The binder, a nanobody, covers a patch of an ABM domain-containing protein from Actinomycetes where a largely greasy helical surface meets a polar loop and the edge of a sheet.

The target sequence: MTAIRSHHYRVSPEKFDEFSTRRAAVIDAVRAKHPALTATRLARLEDGSYSDVWVWESAEQMGAALADLPNTPEAFAAMSMADGNVALNGTVLQER

The starting binder: QVQLVESGGGLVQPGGSLRLSCVASGFITAATSINWFRQAPGKEREFVAGVILSTGTTYYADSVKGRFTVSRDDAKNTVYLQMNSLKPEDTGVYYCKRDDLLLGYDLWGQGTQVTVSS

Structure prediction before any mutation:
């Protein structure tokens, strides 16, 4: 079943362009090793925070990629710019 | 609930050294990192240096490379920031931040003041 990781955080407006560049590098690094990452969606919410949803082919493949994070230093550099991090894993129940 | 505790700040002359400590207790995953930030008056917090606890990999902001070193003592659950060749522009409140990319959370310490002036 298709899985997601839903991540919520804040990034200051002054740092967003740099953050966005680093986030793109993380996506590239992750996809090179974990092609089961099928989509990402970054949205700014009405309170100025961000919703960042990454979509995976399966929970198992997502879990493998999460376990590989220590070998993906780009991810640590990018997330050091973000505050108030909350993340939850989920399963897609419907797409219409 | 135990937070991160920084210590070791103080007043030092330019060219001097300080070592900051961050005691970080609690649950650690393979994706836990300890990151140092600093905040000068009237400015936003900026990243200084960090370490991935599972691998020991360190990373640094360009402004501090070659002058600052991150190290650890796992027996004491402590991460150190050794600051050498200090400059007035290094002045600020230094914070440690515990990030966990697997669990998706972060925690901040209370901060320790570093002042570099003659």
């Amino acid at each position: 079943m298709t899985a997601i990781r839903s991540h919520h955080y804040r990034v200051s407006p002054e740092k967003f362009d740099e953050f966005s560049t680093r986030r793109a590098a993380v996506i590239d690094a992750v996809r090179a090793k974990h092609p089961a990452l099928t989509a990402t969606r970054l949205a700014r919410l009405e309170d100025g925070s961000y919703s960042d949803v990454w979509v995976w082919e399966s929970a198992e493949q997502m879990g493998a990629a999460l376990a590989d994070l220590p070998n993906t230093p780009e991810a640590f550099a990018a997330m050091s710019m973000a505050d108030g991090n909350v993340a939850l894993n989920g399963t897609v129940l419907q797409e219409r | 609930q135990v937070q991160l505790v920084e210590s070791g700040g103080g007043l030092v002359q330019p060219g001097g050294s300080l070592r900051l400590s961050c005691v970080a207790s609690g649950f650690i995953t393979a994706a836990t990192s300890i990151n140092w930030f600093r905040q000068a008056p009237g400015k936003e917090r900026e990243f200084v240096a960090g370490v991935i606890l599972s691998t020991g990999t360190t990373y640094y902001a360009d402004s501090v490379k070659g002058r600052f070193t991150v190290s650890r003592d796992d027996a004491k659950n402590t991460v150190y920031l050794q600051m050498n060749s200090l400059k007035p522009e290094d002045t600020g409140v230094y914070y440690c931040k515990r990030d966990d990319l697997l669990l998706g959370y972060d925690l901040w310490g209370q901060g320790t003041q570093v002042t570099v002036s003659s």

Numbering runs sequentially along each chain, without an antibody scheme. The structures are models, and every gain, loss or lack of change in binding is computed rather than measured.

Could you estimate whether S to A at position 33, with G to Y at 104, strengthens, weakens or preserves the starting design's binding? It weakens it, by this estimate. The binder's S33, in CDR1, rests on the target's F76, while G104, in CDR3, pairs backbone to backbone with the target's V86 and A87. The variant cannot be placed reliably, so the contacts do not reveal which substitution is responsible.

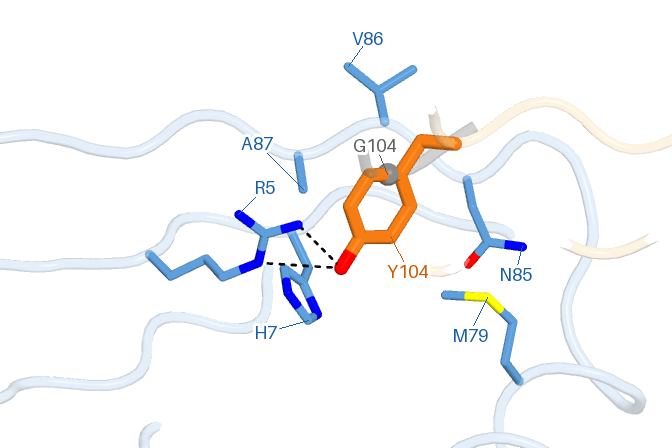
G to Y at position 104 near the target's V86 and A87, with the old side chain gray, the new one orange and target residues blue. Dashes in these pictures mark polar contacts in a single prediction; the discussion ignores those that don't recur across predictions.

Does I to F at position 52, with L to S at 101, improve binding? No, predicted binding is far worse, and the fit becomes uncertain. The binder's I52, in CDR2, leans on the target's F76. L101, in CDR3, nestles against the target's A75, F76 and M79 and hydrogen-bonds to R5 through its backbone. Small, polar serine probably covers that greasy patch poorly, though crowding by phenylalanine could also contribute.

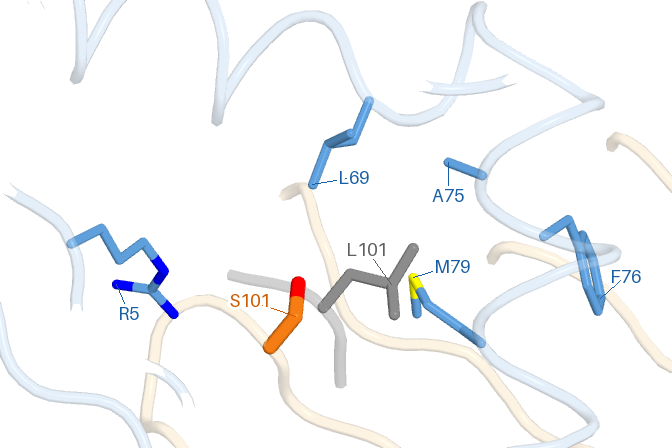
L to S at position 101, with the target's R5, A75, F76 and M79.

Do A to E at position 31 and L to E at 101 help or harm? They harm predicted binding greatly, leaving no dependable arrangement. The binder's A31, in CDR1, lies against the target's L69, so both substitutions replace a hydrophobic contact with a charged group. The cost of pulling carboxylates out of water is a plausible cause.

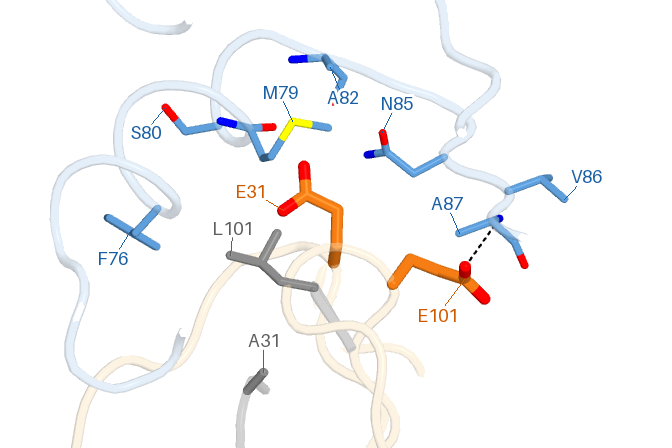
L to E at position 101 and A to E at 31, with the target's F76 and M79.

Would you expect Y to F at position 59, with G to F at 104, to help the binder engage the target? Yes, it should help, and this variant becomes the best design so far. The binder's F104 keeps the backbone bond to the target's V86 and lays its ring against H7, Y9, M79, N85, V86 and A87. Position 59 shifts from the target's F76 to P73. The binder's D99 gains contact with M79, while its A31 and F47 loosen their hold.

Filling space between sheet and helix is the likeliest benefit, although neither substitution is tested alone. The earlier tyrosine differs only by a hydroxyl, but it came with a different second substitution.

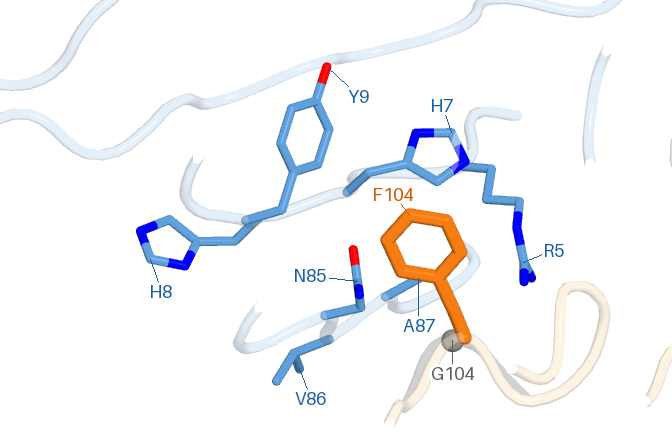
G to F at position 104, with the target's H7, Y9, N85, V86 and A87.

Can you tell me whether L to D at position 103, with D to W at 106, improves or worsens binding? It worsens it sharply in the prediction, with no trustworthy placement. The binder's L103 only grazes the target's R5, but D106 hydrogen-bonds to N85 and to the backbone of G84 and N85. Bulky tryptophan probably cannot reproduce those bonds, even though it removes a negative charge beside the target's D83.

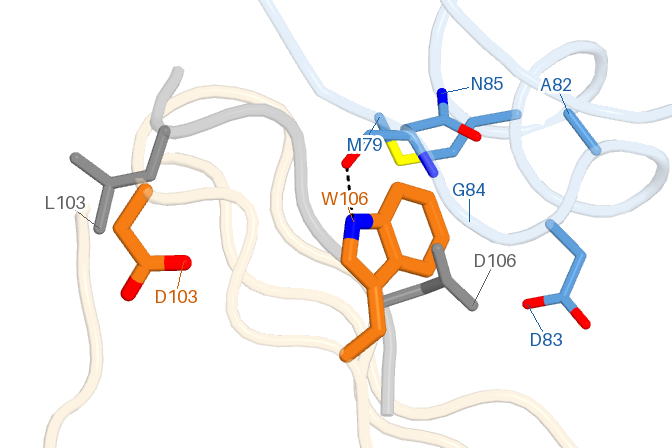
D to W at position 106 and L to D at 103, with the target's D83, G84 and N85.

What is your estimate for A to Y at position 30 with I to W at 52? Binding is much weaker, by this estimate. The binder's A30 skims the target's P70, and I52 sits on F76. Two large rings may crowd the helical surface, but the variant's position is too uncertain to confirm that.

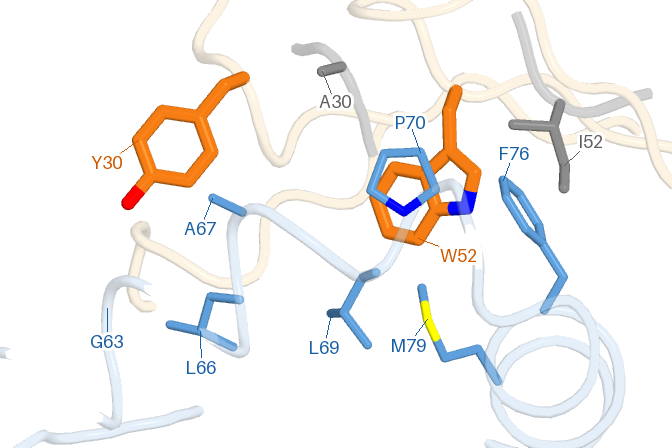
I to W at position 52 and A to Y at 30, with the target's L69, P70 and F76.

Does S to E at position 54, with F to V at 104, improve binding? No, predicted binding falls steeply, and no convincing complex emerges. The binder's S54 only brushes the target's P70, whereas F104 reaches from Y9 to M79. Valine is hydrophobic but probably too short to span that space; the added charge at 54 may matter too.

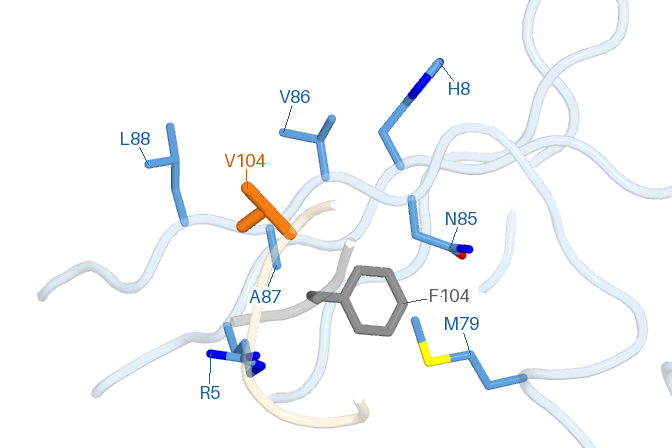
F to V at position 104, laid onto the earlier design's pose, with the target's M79, N85, V86 and A87.

Tell me plainly: do T to W at position 32 and D to T at 106 help or harm? They harm predicted binding badly, and the orientation is unresolved. The binder's T32 sits at the fringe of the target's F76, where tryptophan may not fit. Threonine at 106 is polar, but its hydroxyl may be a poor stand-in for the carboxylate at the target's G84 and N85.

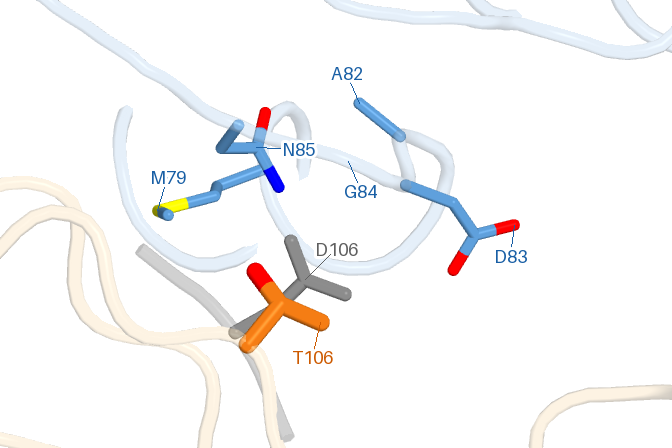
D to T at position 106, laid onto the earlier design's pose, with the target's D83, G84 and N85.

Should L to N at position 103, with Y to K at 105, help engagement? No, it should hinder it considerably. The binder's L103 and Y105 touch the target only lightly, and their replacements make no lasting contact. F104 loses the target's Y9, and D106 loses its contact with D83 and a hydrogen bond to N85, despite new contacts from the binder's F47 and F59. The original pair may hold CDR3 in shape.

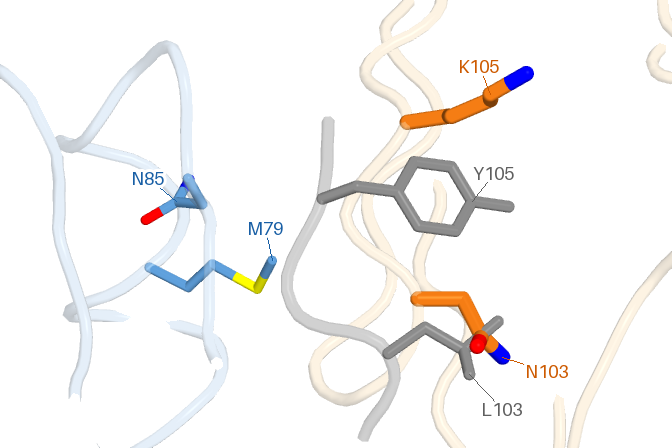
L to N at position 103 and Y to K at 105, with the target's M79 and N85.

Do K to R at position 97 and D to N at 99 improve or worsen binding? They worsen it greatly, according to the model. The binder's R97 retains lysine's salt bridge to the target's D83 and its bonds to the backbone of S80 and A82. However, N99 slips back from the target's M79, F104 loses Y9 and M79, and L102 loses its backbone bond to R5. Even conservative substitutions seem able to unsettle CDR3.

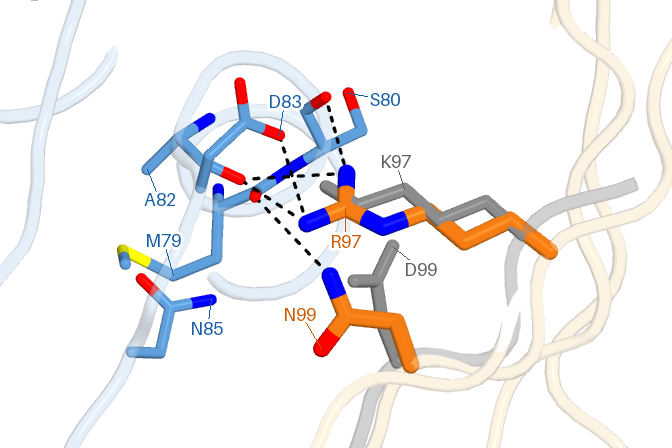
K to R at position 97 and D to N at 99, with the target's M79, S80, A82 and D83.

Would you estimate that I to P at position 52, with L to I at 102, strengthens, weakens or preserves binding? It weakens it markedly, by this estimate. The binder's P52 still meets the target's F76, and I102 keeps R5 and L66 while adding L69. The losses lie elsewhere: the binder's K97, L101 and F104 give up contacts with the target's A82, R5 and Y9, respectively. Proline or the branched isoleucine may alter how the loops sit.

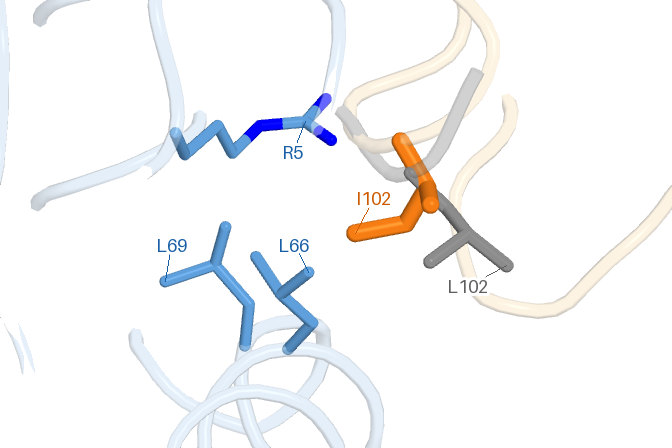
L to I at position 102, with the target's R5, L66 and L69.

Does A to G at position 30, with L to E at 102, improve binding? Yes, in the prediction, making this the best design so far. The binder's G30 still skims the target's P70. E102 keeps the backbone bond to the target's R5 but gives up L66, and the framework's E44 gains contact with the target's E14. Attraction between glutamate and R5 is conceivable, but no salt bridge appears, so the contacts leave the gain unexplained.

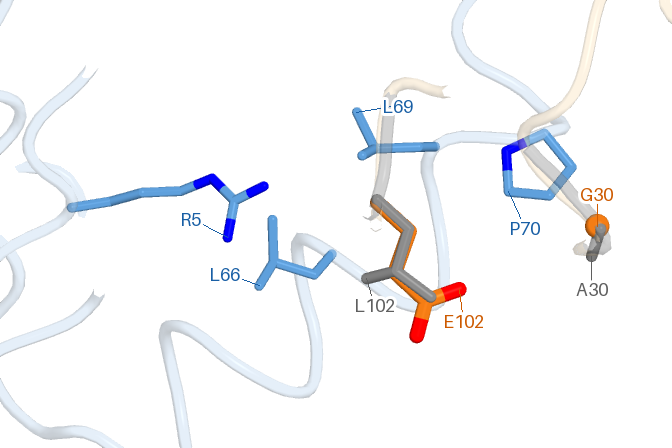
L to E at position 102 and A to G at 30, with the target's R5, L66 and P70.

Do A to W at position 31 and L to Q at 101 help or harm? They harm predicted binding severely, and the binder finds no credible seat. Its A31 lies lightly against the target's L69, P70 and F76, perhaps with little room for tryptophan. L101 covers the target's L69, A75, F76 and M79. Glutamine, like serine and glutamate, probably brings unwelcome polarity there, though each arrives with another substitution.

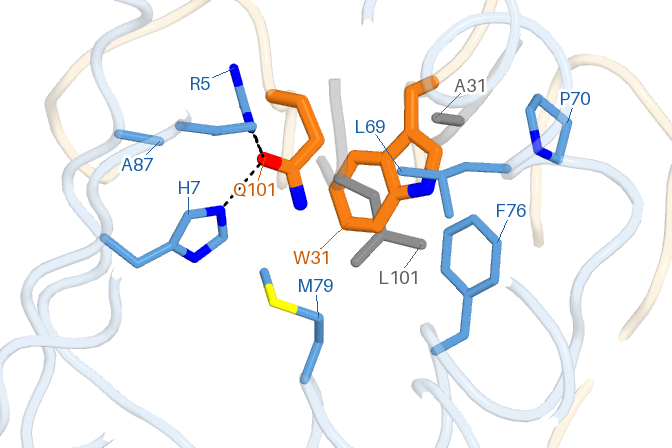
L to Q at position 101 and A to W at 31, with the target's L69, P70, F76 and M79.

Would you expect A to R at position 31, with Y to F at 105, to aid engagement? No, it should hinder it substantially. The binder's R31 presses on the target's P70 and hydrogen-bonds to the backbone of A67, while F105 keeps tyrosine's light touch on M79 and N85. Only the binder's E44 loses a contact, with the target's E14, which hardly explains so large a drop.

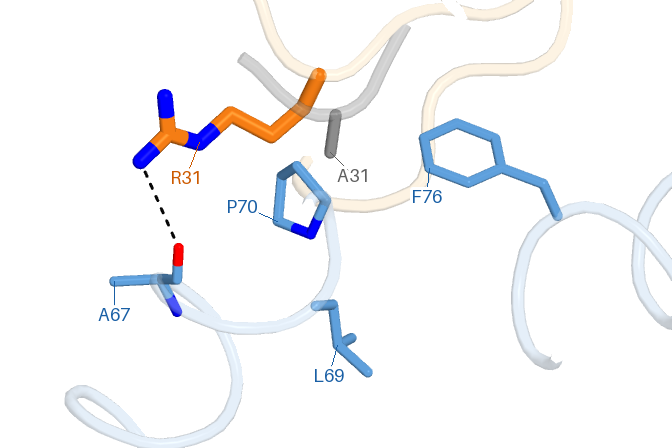
A to R at position 31, with the target's A67, L69, P70 and F76.

Can you say whether F to Q at position 104, with D to V at 106, improves or worsens binding? It worsens predicted binding heavily, with no reliable fit. The binder loses both the ring that lies between the target's sheet and M79 and the carboxylate beside G84 and N85. A polar group replaces a greasy one and vice versa, so either could be responsible.

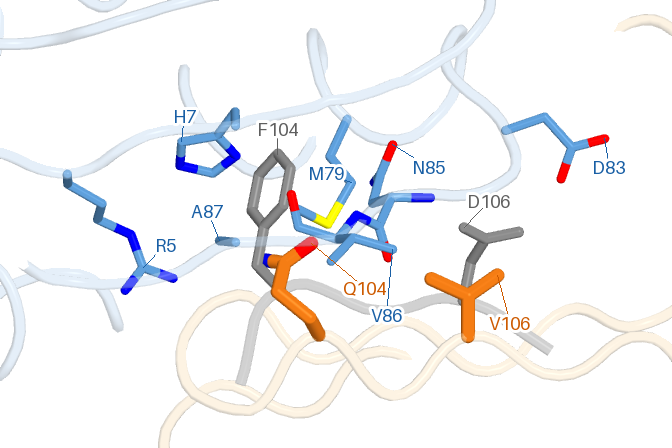
F to Q at position 104 and D to V at 106, with the target's H7, M79, N85 and V86.

By your estimate, does T to V at position 32, with Y to F at 105, strengthen, weaken or preserve binding? It strengthens predicted binding, and both substitutions are kept. Each removes a hydroxyl, and the light contacts persist: the binder's V32 with the target's F76, and F105 with M79 and N85. The binder's A31 settles onto L69 and P70, and S54 bonds to the backbone of P70, while the framework's F37 and E44 lose contacts.

A closer fit of CDR1 and CDR2 may explain the gain. Since F105 also accompanied R31, arginine looks the likelier cause of that earlier drop.

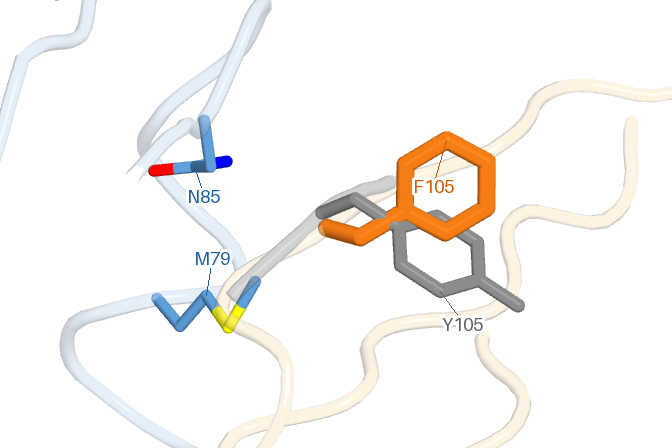
Y to F at position 105, with the target's M79 and N85.

This last variant is the best overall, with far better predicted binding than the start and a confidently modelled interface. It carries G30, V32, F59, E102, F104 and F105.

Its sequence: QVQLVESGGGLVQPGGSLRLSCVASGFITGAVSINWFRQAPGKEREFVAGVILSTGTTFYADSVKGRFTVSRDDAKNTVYLQMNSLKPEDTGVYYCKRDDLELFFDLWGQGTQVTVSS

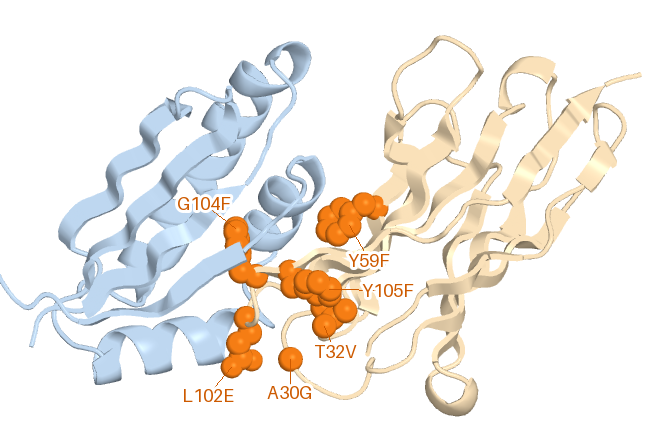
The whole final complex, with the target pale blue, the binder pale orange and side chains that differ from the start as orange spheres.

What does this target want from a binder? Substitutions come in pairs, so single-position lessons are inferences, but the predictions favor an interface carried by CDR3. They favor leucine at binder position 101 on the target's L69, A75, F76 and M79, and phenylalanine at 104 between helix and sheet, with backbone bonds from 102 to R5 and from 104 to V86. At the target's polar loop, they favor the binder's K97 bridging to D83 and D106 bonding to G84 and N85, with D99 retained nearby.

Against the helical surface, they favor small or medium side chains at binder positions 30 to 33 and isoleucine at 52. Position 102 accepts glutamate, while 103 and 105 seem best kept hydrophobic. They disfavor bulky or charged residues at 30 to 32, rings at 52, polar residues at 101, valine or glutamine at 104, and replacing the aspartate at 106.